# Mutating a minibinder against a SnoaL-like protein

The target is a SnoaL-like domain-containing protein from Bacteroidota, or possibly one domain of it: MKTIKILLLGCMLLFTVQANAQDASAKLIKLMDEAATAWNKGDLDGYMALYSPKATMMMTTGRSGLASIRDLYVKYYFEDGKNKQDLNYTNYEVTMLGKDNALLTGVFILKANDKLKERKGTFSVIFTREKDGWKILHDHSG

The starting minibinder has 74 residues: SSSSSSSSSGGSSAEDAANRAIAQELKQELAEKIKNGDDKISKKAFDLYMDLQAAEQNNEFEEAIKDARKFLSQ

Predicted starting complex, target first:
Amino acid sequence: MKTIKILLLGCMLLFTVQANAQDASAKLIKLMDEAATAWNKGDLDGYMALYSPKATMMMTTGRSGLASIRDLYVKYYFEDGKNKQDLNYTNYEVTMLGKDNALLTGVFILKANDKLKERKGTFSVIFTREKDGWKILHDHSG
Amino acid sequence: SSSSSSSSSGGSSAEDAANRAIAQELKQELAEKIKNGDDKISKKAFDLYMDLQAAEQNNEFEEAIKDARKFLSQ
């Protein structure tokens, strides 16, 4: 019984180190792509589910909280309850900051359409592991 | 001439740096309009800010700078 406990603990530690580094990176990229899919359906609530309740964003007007992030998206990126442009993320890079936090960077692209030109820029987000999954804790676009 | 083309390619980084400085200044002015403007002004200023940001990614500044200057001169 005691020998089994020590062996299982050692195996769990090795497993979590390896799985956390590789699985977390792939999972974060998938979460970003799923959020873009929600955005492209006009589902802002689905997109916003990626943000922690404690999330902040560095805006041109200063650092702001979750309600201001939503208001930004409603005011400037949505019209009549629909996204003004379709969103794509590219050039993902992920750096783990220990097992429970990560820096994710990339390029956002808002596709051209009949009314608006293509828009794009760089972004960085800090992901943190919360009890219900990985969430964006901080967001800054370029 | 090919020297002019090479200088333009080599000087592209210097030219891009100058255009980036201009774009940064215009983005600061647009940010004030975003913060202080009514809905119509702030939405237009935001669109122009985003055009400058795309220009920085594409290294194609002329139209974005022109449009921002026109708006800010009003």
């Amino acid at each position: 019984m005691k020998t089994i406990k020590i062996l299982l603990l050692g195996c769990m530690l090795l497993f979590t180190v390896q799985a956390n580094a590789q699985d977390a990176s792939a999972k974060l990229i998938k979460l970003m792509d799923e959020a873009a899919t929600a955005w492209n359906k006009g589902d802002l609530d689905g997109y916003m589910a990626l943000y922690s309740p404690k999330a902040t964003m560095m805006m041109t007007t200063g650092r702001s909280g979750l309600a201001s992030i939503r208001d930004l998206y409603v005011k400037y990126y949505f019209e009549d309850g629909k996204n003004k442009q379709d969103l794509n993320y590219t050039n993902y890079e992920v750096t783990m900051l220990g097992k429970d936090n990560a820096l994710l960077t990339g390029v956002f692209i808002l596709k051209a359409n009949d009314k608006l030109k293509e828009r794009k820029g760089t972004f960085s987000v800090i992901f943190t592991r919360e009890k219900d999954g990985w969430k964006i804790l901080h967001d800054h676009s370029g | 001439s090919s020297s002019s083309s090479s200088s333009s390619s080599g000087g592209s980084s210097a030219e891009d740096a100058a255009n980036r400085a201009i774009a940064q200044e215009l983005k600061q002015e647009l940010a004030e309009k975003i913060k202080n403007g009514d809905d119509k002004i702030s939405k237009k200023a935001f669109d122009l800010y985003m055009d400058l940001q795309a220009a920085e990614q594409n290294n194609e500044f002329e139209e974005a700078i022109k449009d921002a200057r026109k708006f800010l001169s009003q």

The target's site combines a helical patch (L72, K75, Y76, Y77), strands (including V107, F108 and R119 to T122) and loops (including T60, K117 and G142). The binder meets it mainly with helix 2, which holds every position mutated below except 63, in helix 3. Each trial is compared with the parent, the best design up to that point. All structures and binding outcomes here come from computation, not measurement.

## Trial 1: D51Q

The binder's D51 forms salt bridges with target K117 and R119. Is D51Q likely to harm binding?

Yes, it is predicted to be harmful, and the parent stays. The variant cannot be placed reliably on the target. Glutamine can hydrogen-bond but has no charge, which suggests that these basic target residues favor an acidic partner.

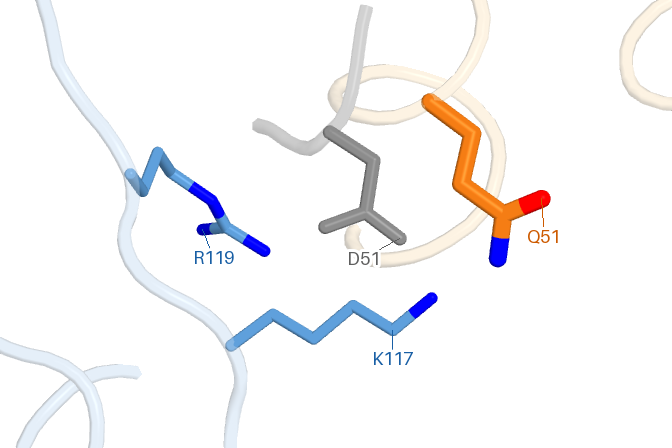
D51Q beside target K117 and R119, with the old side chain gray, the new one orange and the target's residues blue. Only one of the repeated predictions is pictured each time, with dashes for its possible hydrogen bonds; the text follows the consensus of the predictions, so the two can differ.

## Trial 2: D39S and F46L

The binder's D39 pairs with target K75, while its F46 rests against target Y76 and Y77. Do D39S and F46L improve binding, or are they a liability?

They are a large predicted liability and are dropped. No dependable binding pose emerges. Losing either the salt bridge or the aromatic ring could be responsible.

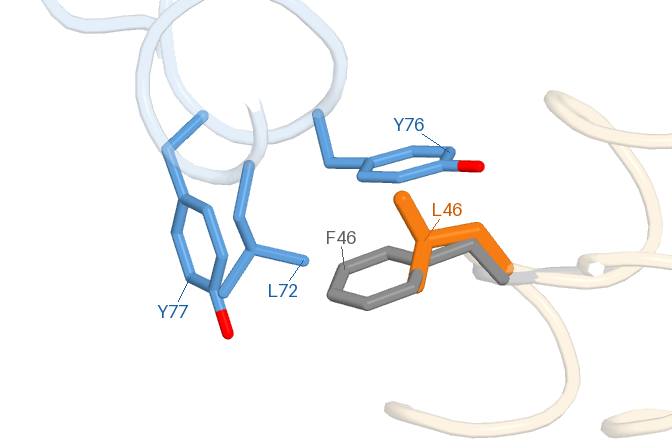
F46L, laid onto the parent's pose, with target L72, Y76 and Y77.

## Trial 3: D51E and E63Y

The binder's D51 bridges target K117 and R119, and its E63 also pairs with K117. Could you say whether D51E with E63Y is likely to hurt the interaction?

Yes, the pair likely hurts it, so neither is kept. The variant's placement is uncertain. One acid grows longer and the other disappears, perhaps leaving target K117 poorly paired, but the two effects cannot be separated.

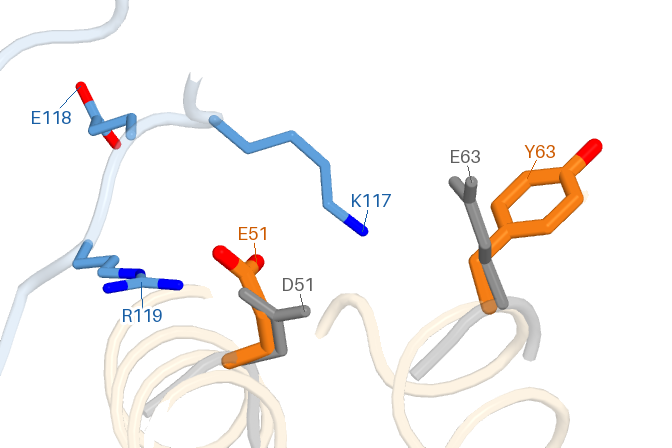
D51E and E63Y, laid onto the parent's pose, with target K117, E118 and R119.

## Trial 4: D47S and A54T

The binder's D47 forms salt bridges with target K84 and R119, and lies against the latter. Its A54 only grazes target E118, R119 and K120. Is the D47S and A54T variant a poorer binder than the parent?

No, it is predicted to bind far better, and it becomes the parent. S47 trades the salt bridges for a hydrogen bond to target R119. T54 nestles against R119 and hydrogen-bonds to the target backbone at K120, while binder A31 gains contact with target T60. Small hydroxyl-bearing side chains may let the helix sit snugly along the strand, though neither mutation can be credited alone.

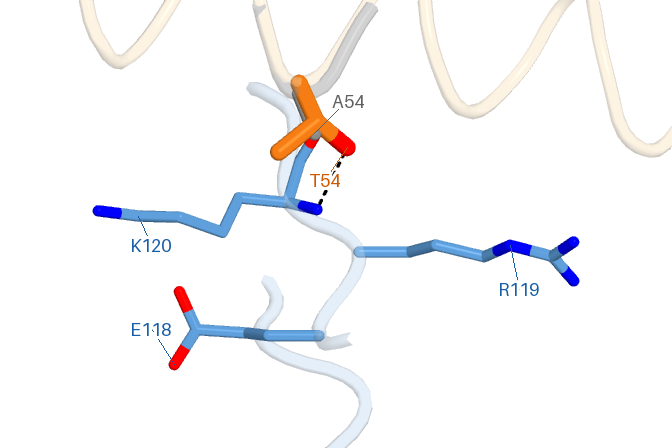
A54T with target E118, R119 and K120.

## Trial 5: M50L and Q57Y

In this parent, M50 contacts target F108 and R119, and Q57 leans on target K120. What do M50L and Q57Y mean for target engagement?

Engagement is probably stronger, and both are carried forward. L50 sits against target Y77 and R119, while Y57 spreads across target V107, K120, G121 and T122. Binder S47 adds a backbone hydrogen bond with target R119. Glycine leaves room for a ring to lie on the strand, which may contribute, as may leucine's more rigid shape.

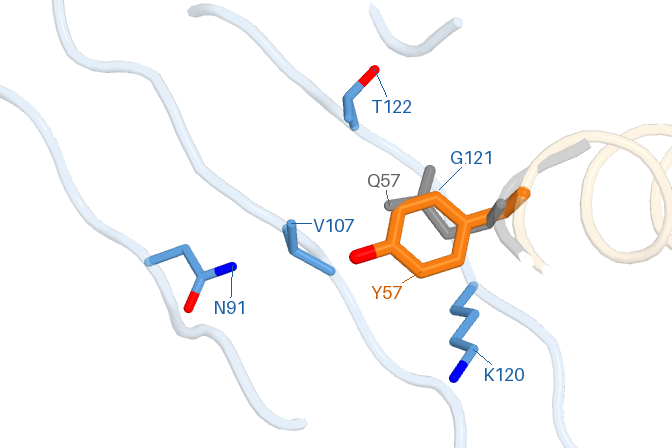
Q57Y with target N91, V107, K120, G121 and T122.

## Trial 6: F46Y and T54Y

The binder's F46 lies against target L72, Y76 and Y77. Its T54 touches target R119 and hydrogen-bonds to the K120 backbone. In short, what is the expected effect of F46Y and T54Y?

They are expected to diminish binding greatly and are discarded. Y46 keeps its neighbors and adds a hydrogen bond to target Y77. Y54 contacts target E118, R119 and K120, hydrogen-bonding to E118 instead of the K120 backbone. That lost bond and the added bulk are plausible causes, although this pair alone cannot establish it.

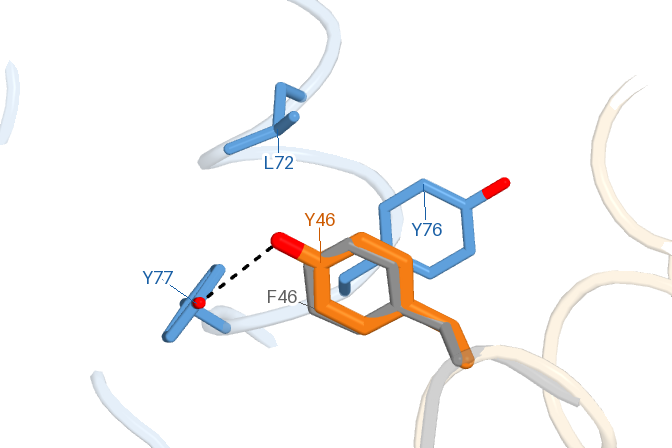
F46Y with target L72, Y76 and Y77.

## Trial 7: Y57L and N58H

The binder's Y57 covers target V107 and K120 to T122, and its N58 hydrogen-bonds to target K120. Are Y57L and N58H likely to be harmful?

Yes, they are predicted to be very harmful, and the parent stands. L57 reaches only target K120 and G121, and H58 touches K120 without the hydrogen bond. Either loss, or both together, might loosen this end of the helix.

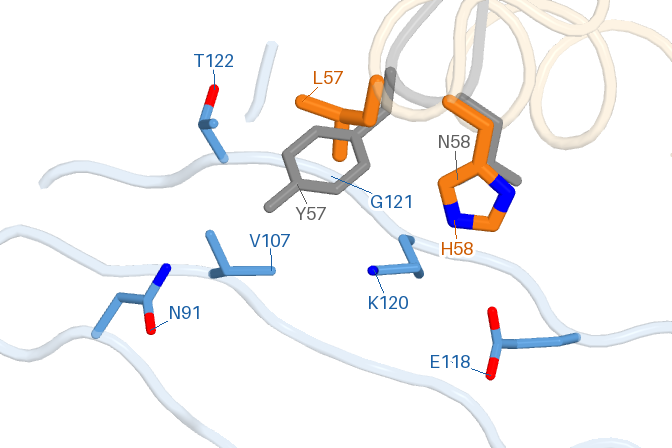
Y57L and N58H with target V107, E118 and K120 to T122.

## Trial 8: K43W and L50E

The binder's K43 runs along target K75 and Y76, and its L50 contacts target Y77 and R119. Are K43W and L50E an improvement or a liability?

The prediction makes them a severe liability, so they are set aside. W43 contacts target Y76 and K84, and binder S42 loses its hydrogen bond to target K75. E50 keeps both neighbors, gaining a hydrogen bond to Y77 and a salt bridge with R119. Those bonds may not repay stripping water from a charge in a greasy spot, or tryptophan's bulk may be the problem.

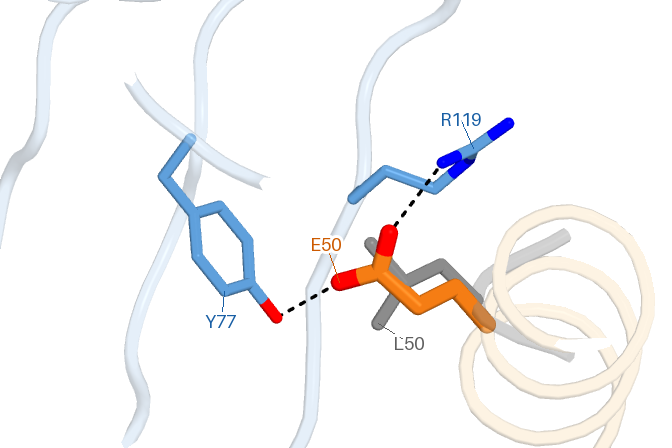
L50E with target Y77 and R119.

## Trial 9: Y49R

The binder's Y49 rests on T60 in a target loop. Would you expect Y49R to hurt the interaction?

No, it is predicted to help, and the variant becomes the parent. R49 makes only glancing contact with target T60, so the contacts do not explain the gain.

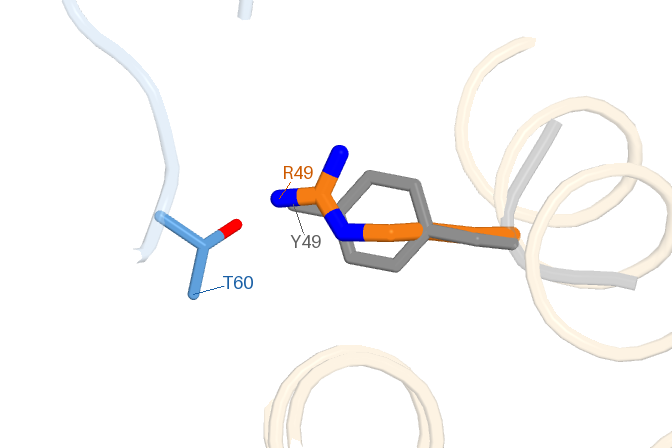
Y49R with target T60.

## Trial 10: Y57W

The ring of binder Y57 lies over target V107, K120, G121 and T122. Is the Y57W variant a poorer binder than the parent?

Yes, it is modelled as poorer, and tyrosine stays. W57 retains those contacts except G121. Binder L50 now reaches target F108, but binder Q53 loses it, and S47 loses its backbone hydrogen bond with target R119. The larger ring may fit the strand less closely and nudge the helix.

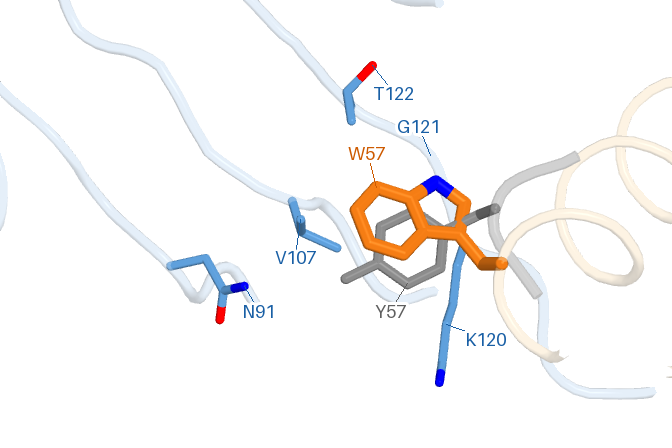
Y57W with target N91, V107, K120, G121 and T122.

## Trial 11: E63P

In the current parent, E63 of helix 3 just brushes target K117. What follows from E63P for target engagement?

There is probably no real change, and the parent is retained. P63 has no persistent contact with the target. The position now appears peripheral, which could be why even proline, often disruptive in helices, is tolerated.

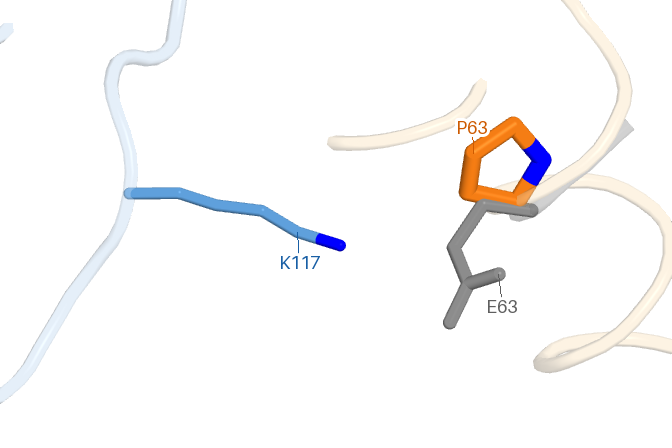
E63P with target K117.

## Trial 12: D51Q and Y57E

The binder's D51 pairs with target K117 and R119, while its Y57 spans target V107 and K120 to T122. How are D51Q and Y57E expected to affect binding?

They are expected to weaken it sharply and are not kept. The variant has no trustworthy pose. D51Q alone was unfavorable in the starting design, and exchanging a ring for a charge at 57 may add to the cost.

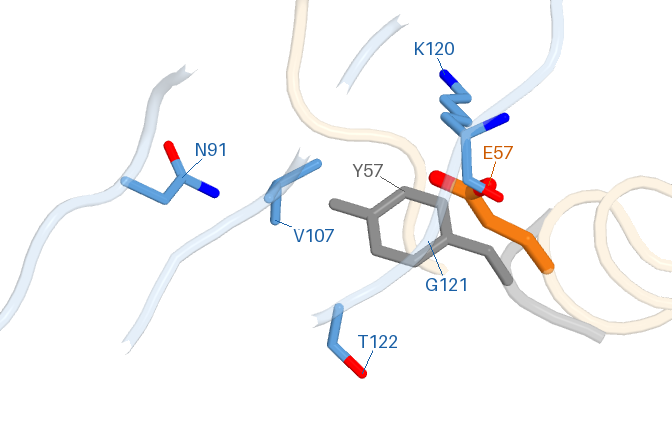
Y57E, laid onto the parent's pose, with target V107 and K120 to T122.

## Trial 13: S42E and K43E

The binder's S42 hydrogen-bonds to target K75, and its K43 lies along target K75 and Y76. Are S42E and K43E likely to damage binding?

Yes, the predicted damage is large, and both are dropped. E42 touches target K75 and forms a salt bridge with it, while E43 keeps only Y76. Binder Q53 gains a hydrogen bond to the target's G142 backbone. Clustering acids near binder D39 may strain the helix, or lysine's long chain may be missed.

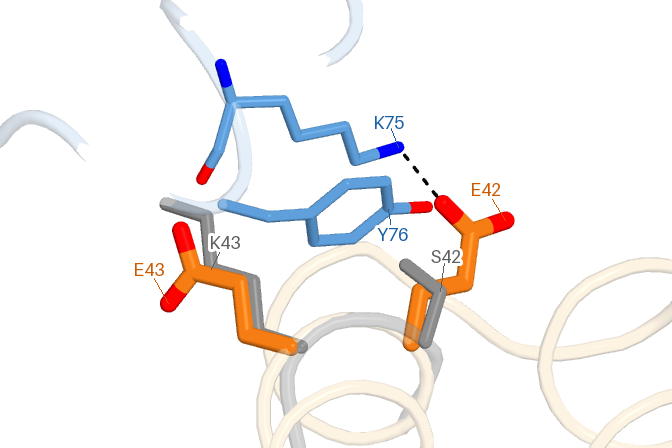
S42E and K43E with target K75 and Y76.

## Trial 14: D51E and Q53I

The binder's D51 bridges target K117 and R119, and its Q53 touches target F108 and G142. Do D51E and Q53I help or hinder binding?

Neither; they are predicted to be about neutral, and the parent stays. E51 lies against target R119 and keeps that salt bridge only, while I53 keeps only G142. Binder L50 picks up target F108, and S47 loses its backbone bond with R119. An acid at 51 may be enough, whatever its length, which hints that E63Y mattered in trial 3, though on a different parent.

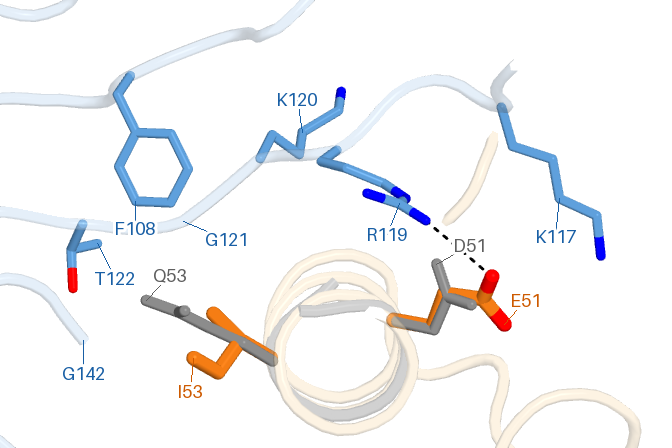
D51E and Q53I with target F108, K117, R119 and G142.

## Trial 15: S42N and Q53L

The binder's S42 hydrogen-bonds to target K75, while its Q53 contacts target F108 and G142. Can you tell whether S42N and Q53L would hurt the interaction?

Yes, they likely hurt it, and neither is adopted. N42 touches target Y76 in place of bonding to K75, and L53 keeps both of glutamine's neighbors. The lost hydrogen bond is the visible change, but the contacts do not settle the cause.

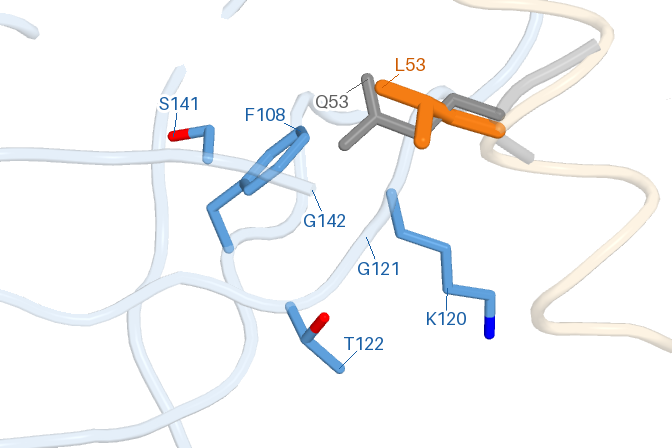
Q53L with target F108, S141, G142 and K120 to T122.

## Trial 16: F46Y

The binder's F46 sits against target L72, Y76 and Y77. Does F46Y alone give a poorer binder than the parent?

No, it is computed to be roughly equivalent, so F46 remains. Y46 preserves the contacts and hydrogen-bonds to target Y77, apparently without net benefit. This points to T54Y as the main cost in trial 6, although the parent has since acquired Y49R.

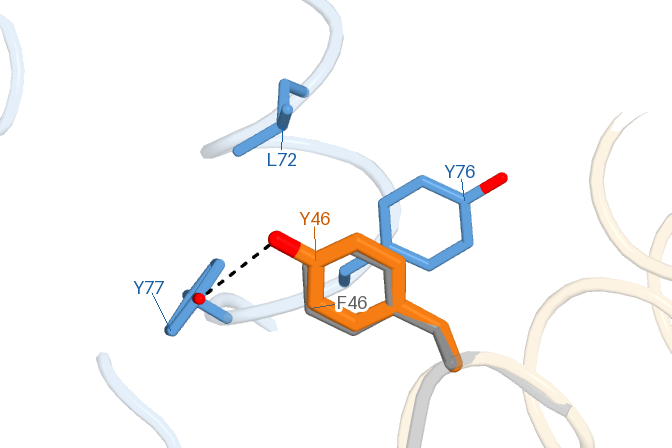
F46Y with target L72, Y76 and Y77.

## Trial 17: S42K and Y57V

The binder's S42 hydrogen-bonds to target K75, and its Y57 covers target V107 and K120 to T122. What consequence do S42K and Y57V have for engagement?

Engagement is probably about the same, and the parent is kept. K42 lies along target K75 and Y76, while V57 touches only target K120 and G121. Binder L50 gains target F108, D51 settles against target R119, and Q53 hydrogen-bonds to the target's G142 backbone. Meanwhile, binder K43 loses K75, Q53 loses F108 and S47 loses its backbone bond with R119. These shifts may cancel, so neither tyrosine at 57 nor the hydrogen bond at 42 appears indispensable.

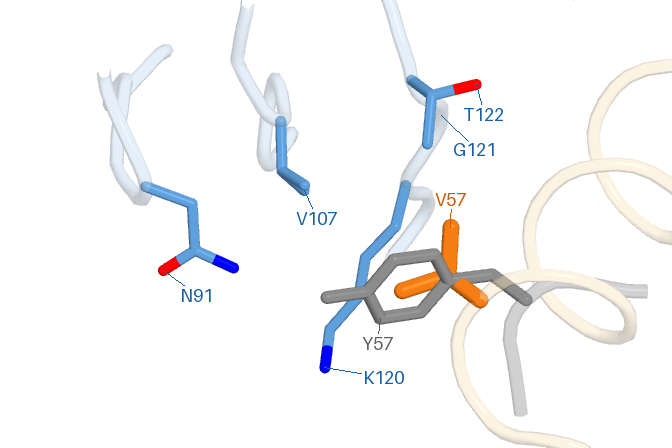
Y57V with target N91, V107, K120, G121 and T122.

## The final design

The overall best is the trial 9 variant, carrying D47S, Y49R, M50L, A54T and Q57Y: SSSSSSSSSGGSSAEDAANRAIAQELKQELAEKIKNGDDKISKKAFSLRLDLQTAEYNNEFEEAIKDARKFLSQ

It is predicted to bind far better than the starting design, with a confidently modelled interface. Beyond helix 2, binder K27, A31 and K35 in helix 1 meet target G142, T60 and T61, respectively, and binder D67 in helix 3 pairs with target K117.

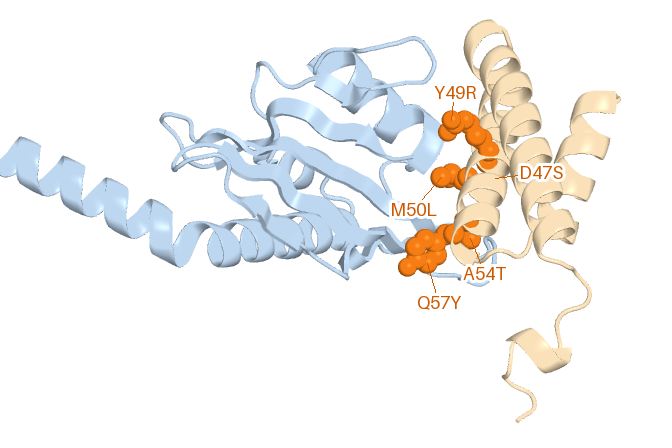
The final complex, with the target pale blue, the binder pale orange and side chains that differ from the start as orange spheres.

## What this target wants from a binder

The predictions favor a helix that spans the target's tyrosine patch and the stretch from K117 to T122. Facing the tyrosines, they favor an aromatic ring at binder position 46 and hydrophobic leucine at 50. The best design also keeps D39, S42 and K43 around target K75, though none was tested alone.

Along the strand, they favor an acid at binder position 51 for target R119, with small hydroxyl-bearing residues at 47 and 54, which arrived together. At binder position 57, tyrosine is preferred to tryptophan, although valine is tolerated alongside S42K. Arginine is preferred to tyrosine at 49 for unclear reasons, and 63 appears permissive in the final design.

The predictions argue against removing the charge at 51 and, by inference, against a bulky ring at 54. Other changes fared badly only in pairs and call for caution, including leucine at 46, glutamate at 50 or 57, and replacing K43 or N58. A new salt bridge or hydrogen bond does not by itself promise better predicted binding.